Biochemist: The target is a DUF1036 domain-containing protein from an unclassified Mesorhizobium, and the site spans strands, loops and a short helical stretch. The binder is an antibody Fv.

Target: MWVAGENAKRRSCPSMECGIVGMLFYRETVIVYETDHEWSRITGYSNAGCYKGESTFVESGRNDCSKENGISNGKFAEWVRSDFLAPAKPPYEPEIEG

Starting design: VH: EVQLVQSGAEVKKPGESLNISCKASGYTFKYSDIAWVRQLPGKGLEWMGIIEVVGSSARYSPSFQGQVTISADKSISTAYLQWRSLKASDSAVYYCAREGKHGFGLALWGRGTLVTVSS VL: QSVLTQPPSVSGAPGQRVTISCAGSSSNIGGGKGVYWYQQLPGTAPKLLIYGNDKRPSGVPDRFSGSKSGTSASLAITGLQAEDEADYYCQSSDSSLNIPGVFGTGTKVTVL

In silico complex, binder last:
Amino acid sequence: MWVAGENAKRRSCPSMECGIVGMLFYRETVIVYETDHEWSRITGYSNAGCYKGESTFVESGRNDCSKENGISNGKFAEWVRSDFLAPAKPPYEPEIEG
Amino acid sequence: EVQLVQSGAEVKKPGESLNISCKASGYTFKYSDIAWVRQLPGKGLEWMGIIEVVGSSARYSPSFQGQVTISADKSISTAYLQWRSLKASDSAVYYCAREGKHGFGLALWGRGTLVTVSS
Amino acid sequence: QSVLTQPPSVSGAPGQRVTISCAGSSSNIGGGKGVYWYQQLPGTAPKLLIYGNDKRPSGVPDRFSGSKSGTSASLAITGLQAEDEADYYCQSSDSSLNIPGVFGTGTKVTVL
């Protein structure tokens, strides 16, 4: 799958309430491991960087190391809204619809 | 060209409602997050809230939670900042700005909307 | 009160170096959060000057540089020019407020 939009956020769980780990770049490729409604999981489960009960990898929003924030046993996966992903390579420059 | 065009200056009385707008052009609106920033006369910038357009999900600074409503209409590429009941202390310039490819940086700004609330 | 504190003003002569501090905490700058800087010329909208601690958007001169250490960040302006007279704001996300956009208190730069 290709990232077909700018500003796609990588989250610790499949919800707008979950912590933001970072962003994806336009025209980067990702592997979709599973889907949950409007969300795609793009990584396996790995170290969430927990320190004193908070994830150091969460850049913005909720950062607690809890199951409610998608962190179990010190690990999370990264999720992106499926709206940002496409099976075909997007244009070199993002299309502008005026 | 890529731009955010804000609605014009407003002169209002306390207790009146207000809806100011921020119309986007030159990019795909659903892929944008639009923040609202207040600047009181002679004061600094205050981050009010943001709407993540793709999911129609707004988040607010605690100081503004329950004070304003942030929304978007995808069909006309427009974000809104709304008050149910204005106060004189709401007199300020209000900016809309877009998060883009610079992390959480606000790289694209509207020109601001001056709101004057006086009795 | 702001969680990011800046000096109210700094000044310098043309050609000099000035720096602007941004004092934060472990819930923002000290927690690995990126630091952003904005320039606001009189009567205009803010403009993004630095993103991701030390990166410049296209069109921003290299005499503007950002850095981050511990819970604080700094913006440096070298070769100070009259057109640099403006207000400057730092920004970071804050985990205790659960928001991506806390602005600093602002610094007026005066060119002597």
């Amino acid at each position: 799958m290709w990232v077909a939009g700018e500003n796609a956020k990588r989250r610790s769980c499949p919800s707008m309430e979950c912590g933001i780990v970072g962003m994806l770049f336009y025209r980067e490729t990702v592997i979709v491991y599973e889907t949950d409604h409007e969300w795609s999981r793009i990584t396996g489960y790995s170290n969430a960087g927990c320190y004193k009960g908070e994830s150091t990898f969460v850049e913005s929003g909720r950062n607690d190391c809890s199951k409610e924030n998608g962190i179990s046993n010190g690990k999370f996966a990264e999720w992106v809204r499926s709206d940002f992903l496409a099976p075909a390579k997007p244009p070199y420059e993002p299309e502008i619809e005026g | 060209e890529v731009q955010l065009v804000q609605s014009g200056a407003e002169v209002k009385k306390p207790g009146e409602s207000l809806n100011i707008s921020c119309k986007a052009s030159g990019y795909t609106f659903k892929y944008s997050d639009i923040a609202w920033v207040r600047q009181l006369p002679g004061k600094g910038l205050e981050w009010m809230g943001i709407i993540e357009v793709v999911g129609s999900s707004a988040r607010y600074s605690p100081s503004f939670q329950g004070q304003v409503t942030i929304s978007a209409d995808k069909s006309i590429s427009t974000a809104y900042l709304q008050w149910r009941s204005l106060k004189a202390s709401d007199s300020a310039v209000y900016y809309c700005a877009r998060e883009g490819k610079h992390g959480f940086g606000l790289a694209l700004w509207g020109r601001g909307t001056l709101v004057t609330v006086s009795s | 009160q702001s969680v990011l504190t800046q000096p109210p003003s700094v000044s310098g002569a043309p050609g000099q170096r000035v720096t602007i501090s941004c004092a934060g905490s472990s819930s923002n700058i000290g927690g690995g959060k990126g630091v952003y800087w904005y320039q606001q010329l009189p009567g205009t909208a803010p403009k993004l000057l630095i993103y991701g601690n030390d990166k410049r958007p296209s069109g921003v001169p290299d005499r503007f540089s950002g850095s981050k250490s511990g819970t604080s960040a700094s913006l440096a302006i070298t070769g100070l020019q009259a057109e640099d007279e403006a207000d400057y704001y730092c920004q970071s996300s804050d985990s205790s407020l659960n928001i991506p956009g806390v602005f600093g208190t602002g610094t007026k730069v005066t060119v002597l």

With each chain numbered sequentially, what touches what?

Structural biologist: Heavy-chain D33 and E99 form salt bridges with target K9, and heavy-chain E52 with target R11. Heavy-chain Y31 and V54 lie against target F84, while heavy-chain F104 covers target I20, M23, E59 and S60. All structures and outcomes here are computed, with no experiment behind them.

Biochemist: What comes of heavy-chain V54L and F104I with light-chain I99V?

Structural biologist: Predicted affinity is far lower. No reliable pose emerges, so the new contacts are unknown. Both heavy-chain swaps keep hydrophobic side chains at packing sites, which suggests that shape matters too.

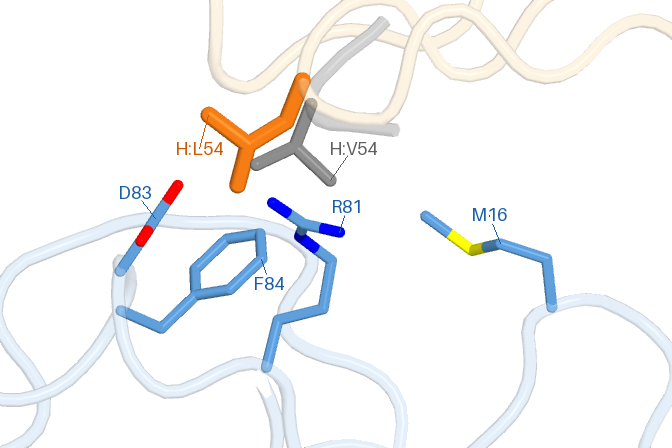
Heavy-chain V54L near target R81, D83 and F84, with the old side chain gray, the new orange and target residues blue. In every panel, a dashed line is a polar contact in that particular model; the text follows the consensus of the predictions, so the two can differ.

Biochemist: And heavy-chain R59T and F104V with light-chain S93N and S95P?

Structural biologist: The modelled interaction gets weaker, and the placement is uncertain. Valine may be too small to replace the CDR-H3 ring, and light-chain S93's hydrogen bond to the target E59 backbone is at risk.

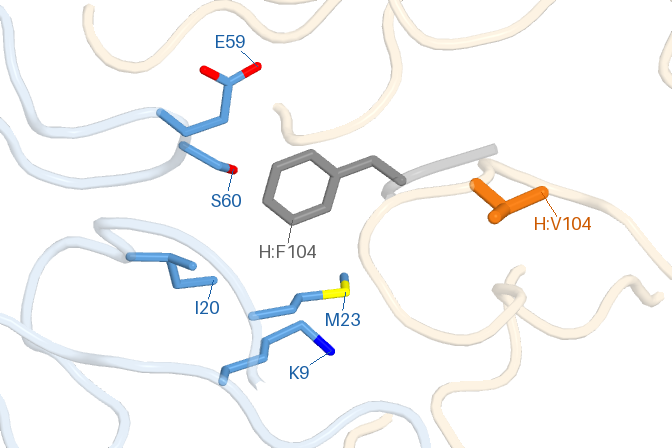
Heavy-chain F104V, laid onto the earlier pose, near target I20, M23, E59 and S60.

Biochemist: What about heavy-chain D33E with light-chain G34F and S93G?

Structural biologist: This step gives much lower predicted affinity, without a dependable pose. Glutamate keeps the charge, but its extra length may disturb the bonds aspartate makes to target N7 and K9.

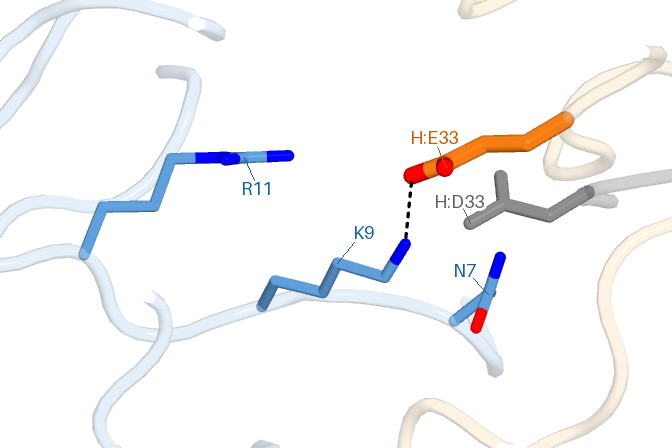
Heavy-chain D33E beside target N7, K9 and R11.

Biochemist: Heavy-chain G55P with light-chain I99V?

Structural biologist: The modelled interaction gets far weaker. Both original residues only graze the target and the new pose is unresolved, so contacts don't explain it. Proline might restrict the CDR-H2 backbone.

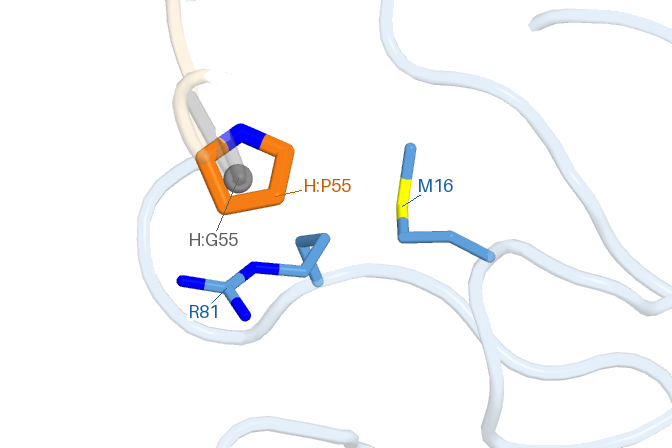
Heavy-chain G55P near target M16 and R81.

Biochemist: How do heavy-chain D33W and K101N fare?

Structural biologist: Predicted affinity is higher, making this the baseline. In a shifted pose, heavy-chain N101 rests against target E6, E95 and I96 and makes backbone hydrogen bonds with N7 and I96, where lysine only brushes E6. The tryptophan trades a salt bridge for packing on target K9 and M16, and heavy-chain E52 loses its bridge. Neither swap can take sole credit.

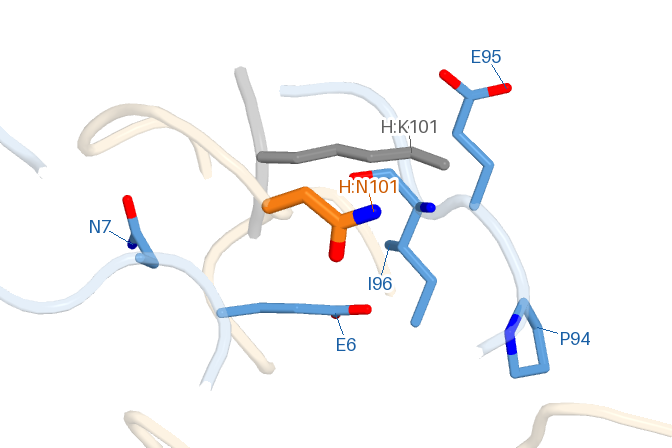
Heavy-chain K101N among target E6, N7, E95 and I96.

Biochemist: Then heavy-chain Y27R, W33D and G103F with light-chain Y36F?

Structural biologist: The modelled interaction gets stronger, and all four carry forward. Heavy-chain R27 forms salt bridges with target E6 and E93, acids that suit its positive charge. Heavy-chain F103 lays a ring over target K9, I20, G22, M23 and E59, where glycine offers no side chain. Heavy-chain D33 and E52 regain their bridges, while light-chain position 36 stays marginal.

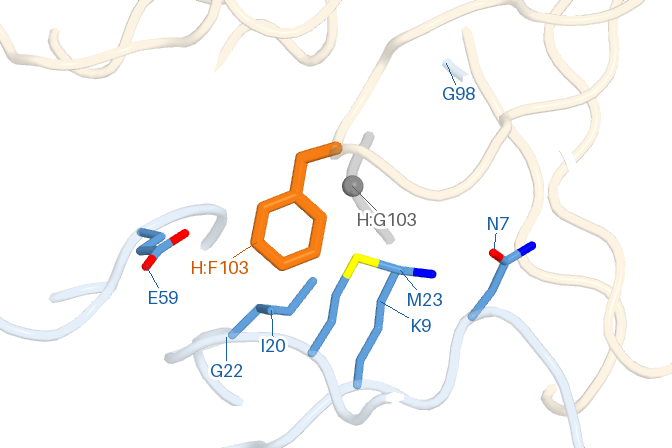
Heavy-chain G103F near target I20, G22, M23 and E59.

Biochemist: What do heavy-chain E52D and F103W do?

Structural biologist: They leave predicted affinity far lower than the baseline's, with no trustworthy pose. Aspartate may fall short of target R11, and tryptophan may be too bulky for the patch around target M23.

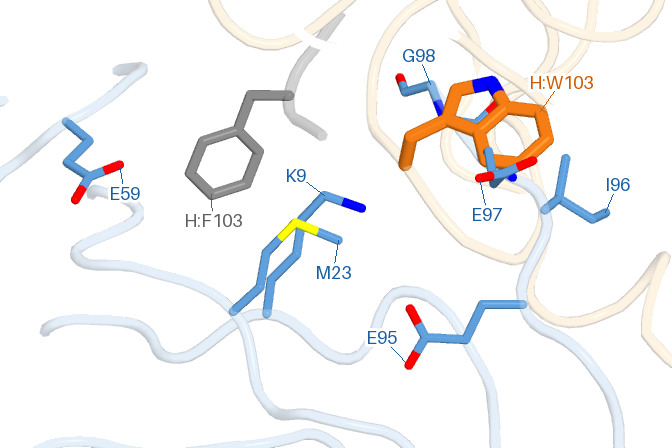
Heavy-chain F103W, laid onto the earlier pose, near target K9, M23 and E59.

Biochemist: And heavy-chain G100A, F103N and G105R?

Structural biologist: The modelled interaction gets much weaker. The pose moves, the polar asparagine keeps none of the ring's packing, and the arginine finds no lasting partner. Heavy-chain R59 also ends up near target R11, a likely repulsion.

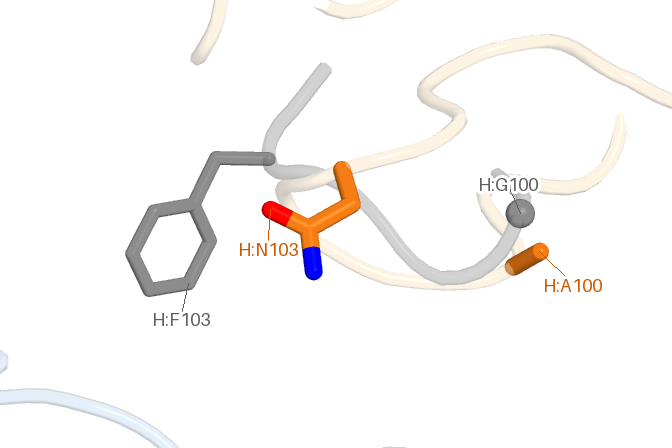
Heavy-chain F103N and G100A, with the old binder laid onto the new pose.

Biochemist: Heavy-chain R59L, E99T and G100Q?

Structural biologist: Predicted affinity is much lower. Leucine gives up a hydrogen bond to target S60 and rests on M16, while threonine loses the bridge to target K9. The binder shifts, and heavy-chain V2 and R27 come off target I96, so the cost may be spread widely.

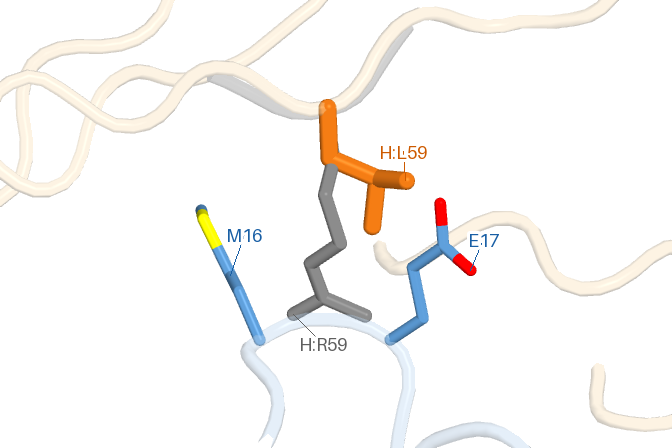
Heavy-chain R59L near target M16 and E17, with the old binder laid onto the new pose.

Biochemist: What about heavy-chain R27M with light-chain Y51E?

Structural biologist: The modelled interaction gets far weaker, and no clear pose remains. Methionine cannot keep arginine's salt bridges. Light-chain Y51, in the framework, hydrogen bonds to target E97, which a glutamate might repel.

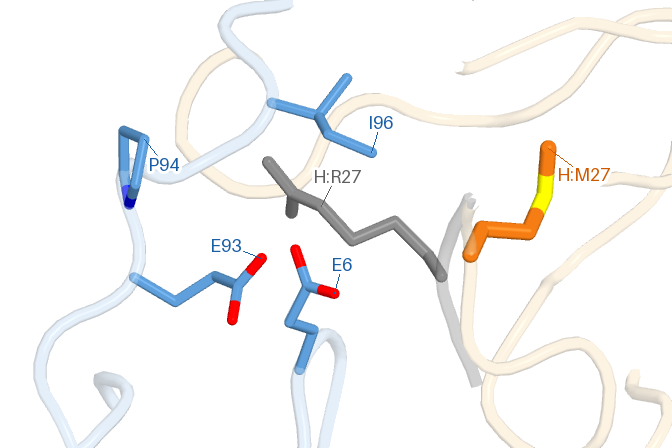
Heavy-chain R27M, laid onto the earlier pose, near target E6, E93, P94 and I96.

Biochemist: And heavy-chain E99G with light-chain K33Y and S58R?

Structural biologist: Predicted affinity is higher, so this becomes the baseline. Light-chain Y33 lies against target E59 and S60 and hydrogen bonds to the G61 backbone, replacing lysine's bond to the E59 backbone. The other swaps surrender a bridge to target K9 and bonds to E97, while heavy-chain R27 moves toward target Y92 and E95. The new packing may outweigh those losses.

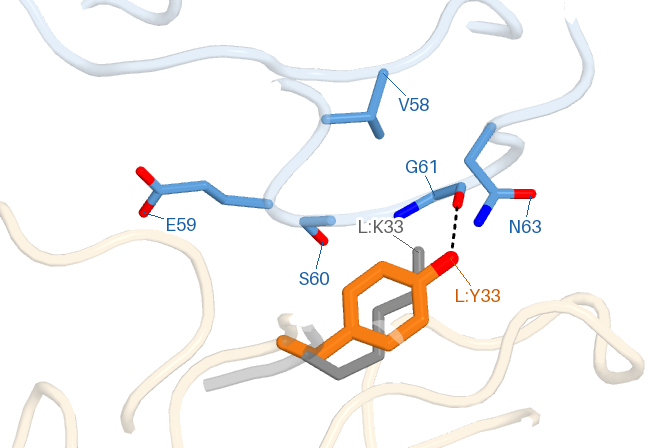
Light-chain K33Y near target E59, S60 and G61, with the old binder laid onto the new pose.

Biochemist: How about heavy-chain Y31S with light-chain G31K?

Structural biologist: The modelled interaction gets much weaker. Serine keeps contact with target N7 and F84 but loses G5. Lysine gains a bridge to target E54, yet the pose shifts and heavy-chain R27 loses contacts with target Y92 and E95, which may cost more.

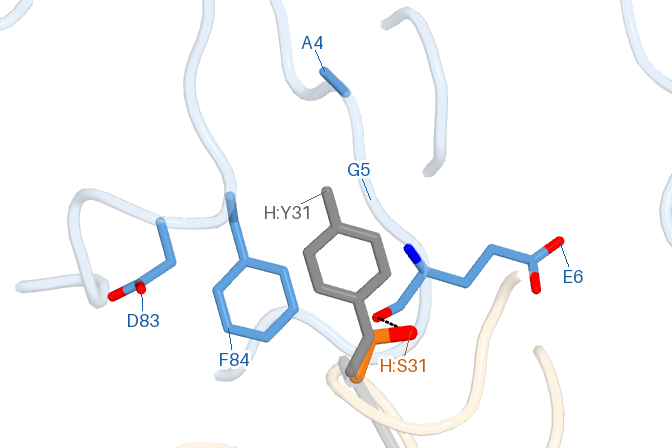
Heavy-chain Y31S near target A4, G5 and F84.

Biochemist: Heavy-chain T28S, Y31K, R98L and G100L?

Structural biologist: Far lower predicted affinity follows. As the binder shifts, serine loses threonine's hydrogen bonds to target E95, and heavy-chain L98 loses arginine's packing on target I96. Lysine bonds to the target A4 backbone but no longer covers G5.

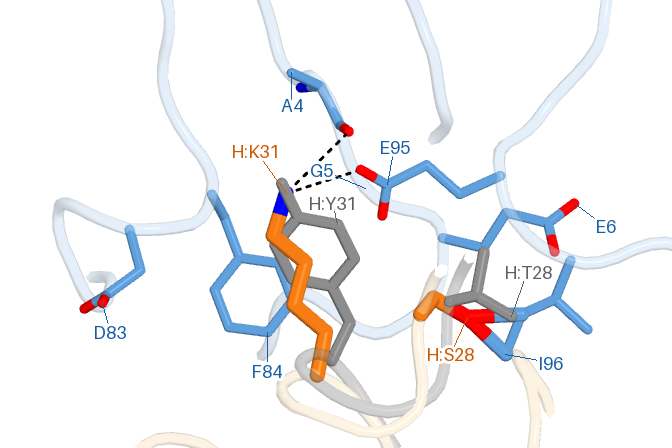
Heavy-chain Y31K and T28S near target A4, G5, F84 and E95.

Biochemist: What happens with heavy-chain V54Q and S57L?

Structural biologist: The modelled interaction gets far weaker. Glutamine keeps the backbone bond to target R81 but stops packing against it, and leucine touches target M16 as serine does. So small a contact change hardly explains the drop.

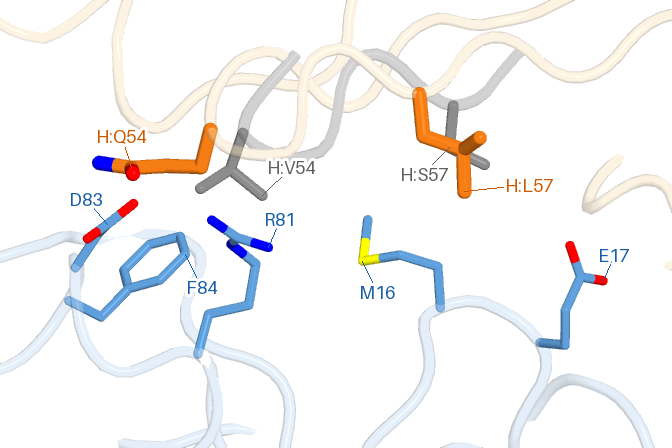
Heavy-chain V54Q and S57L near target M16, R81, D83 and F84.

Biochemist: And heavy-chain R27V, D33N and V54S with light-chain P100A?

Structural biologist: Predicted affinity is much lower, with the pose undetermined. The swaps remove the charges that pair with target E95 and K9 and shrink the side chain against target F84. Any of these could contribute.

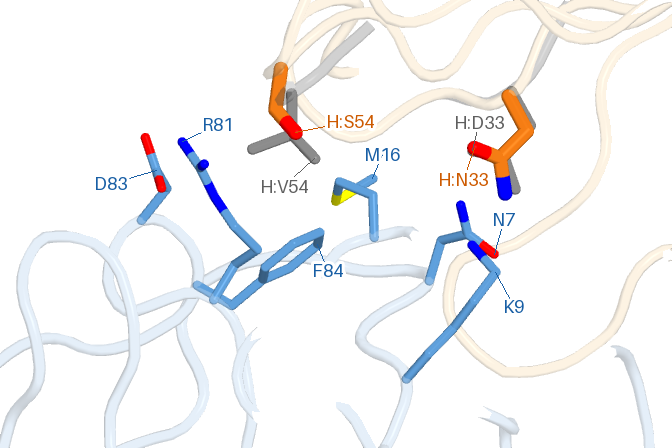
Heavy-chain V54S and D33N, laid onto the earlier pose, near target N7, K9, R81 and F84.

Biochemist: Heavy-chain S32R and V54K?

Structural biologist: The modelled interaction gets much weaker, and no convincing pose appears. Lysine would bring positive charge beside target R81, and arginine may crowd a spot where serine just grazes target N7.

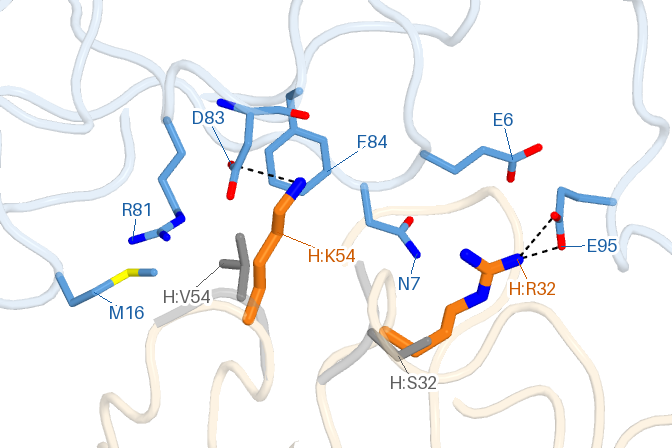
Heavy-chain V54K and S32R near target N7, R81, D83 and F84.

Biochemist: What about heavy-chain S32L with light-chain S95E?

Structural biologist: This step leaves predicted affinity far lower. The new residues only skim target N7 and N63, respectively, so the effect may be indirect. The pose moves, and heavy-chain R27 regains target E6 but loses its Y92 packing and backbone bond to E95.

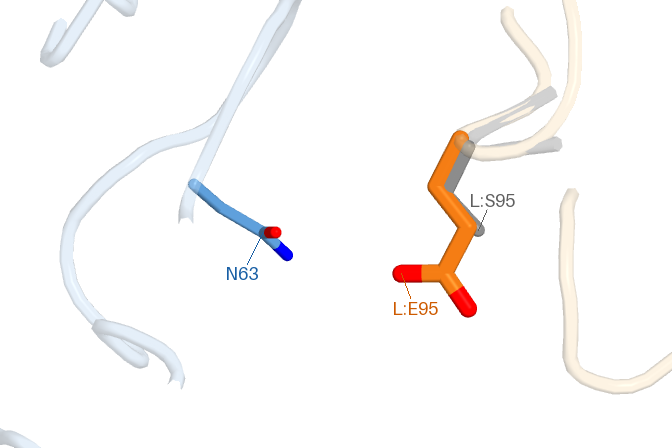
Light-chain S95E near target N63, with the old binder laid onto the new pose.

Biochemist: Which design comes out best?

Structural biologist: The baseline carrying heavy-chain Y27R, E99G, K101N and G103F with light-chain K33Y, Y36F and S58R. Its predicted affinity is far higher than the starting design's, and its interface is confidently modelled.

Final design: VH: EVQLVQSGAEVKKPGESLNISCKASGRTFKYSDIAWVRQLPGKGLEWMGIIEVVGSSARYSPSFQGQVTISADKSISTAYLQWRSLKASDSAVYYCARGGNHFFGLALWGRGTLVTVSS VL: QSVLTQPPSVSGAPGQRVTISCAGSSSNIGGGYGVFWYQQLPGTAPKLLIYGNDKRPRGVPDRFSGSKSGTSASLAITGLQAEDEADYYCQSSDSSLNIPGVFGTGTKVTVL

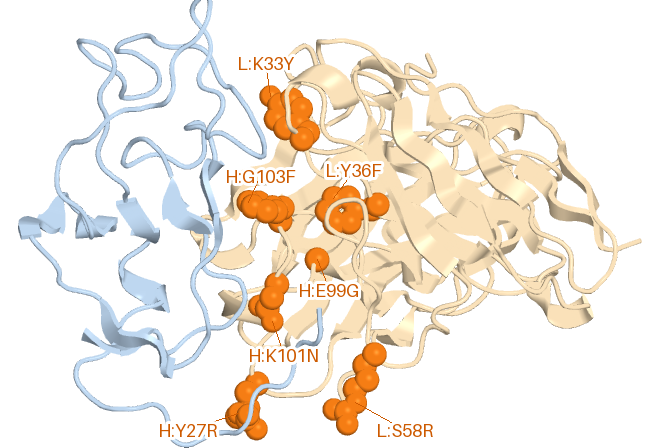
The final complex, with the target pale blue, the binder pale orange and side chains that differ from the start as orange spheres.

Biochemist: So what does this target want from a binder?

Structural biologist: The predictions favor phenylalanines at heavy-chain 103 and 104 around target I20, and tyrosine at light-chain 33 against target E59 and S60. Near target F84, they favor heavy-chain Y31 and the compact, hydrophobic V54. Acids at heavy-chain 33 and 52 meet target K9 and R11, although tryptophan at 33 also appears in an improved design. Positive heavy-chain R27 and polar T28 and N101 hold the target's acidic tail around E95 and I96.

They argue against reshaping those phenylalanines, removing heavy-chain R27's charge or Y31's ring, replacing heavy-chain V54, or enlarging heavy-chain S32 or G100. Every step combines swaps, so each single-position preference remains an inference.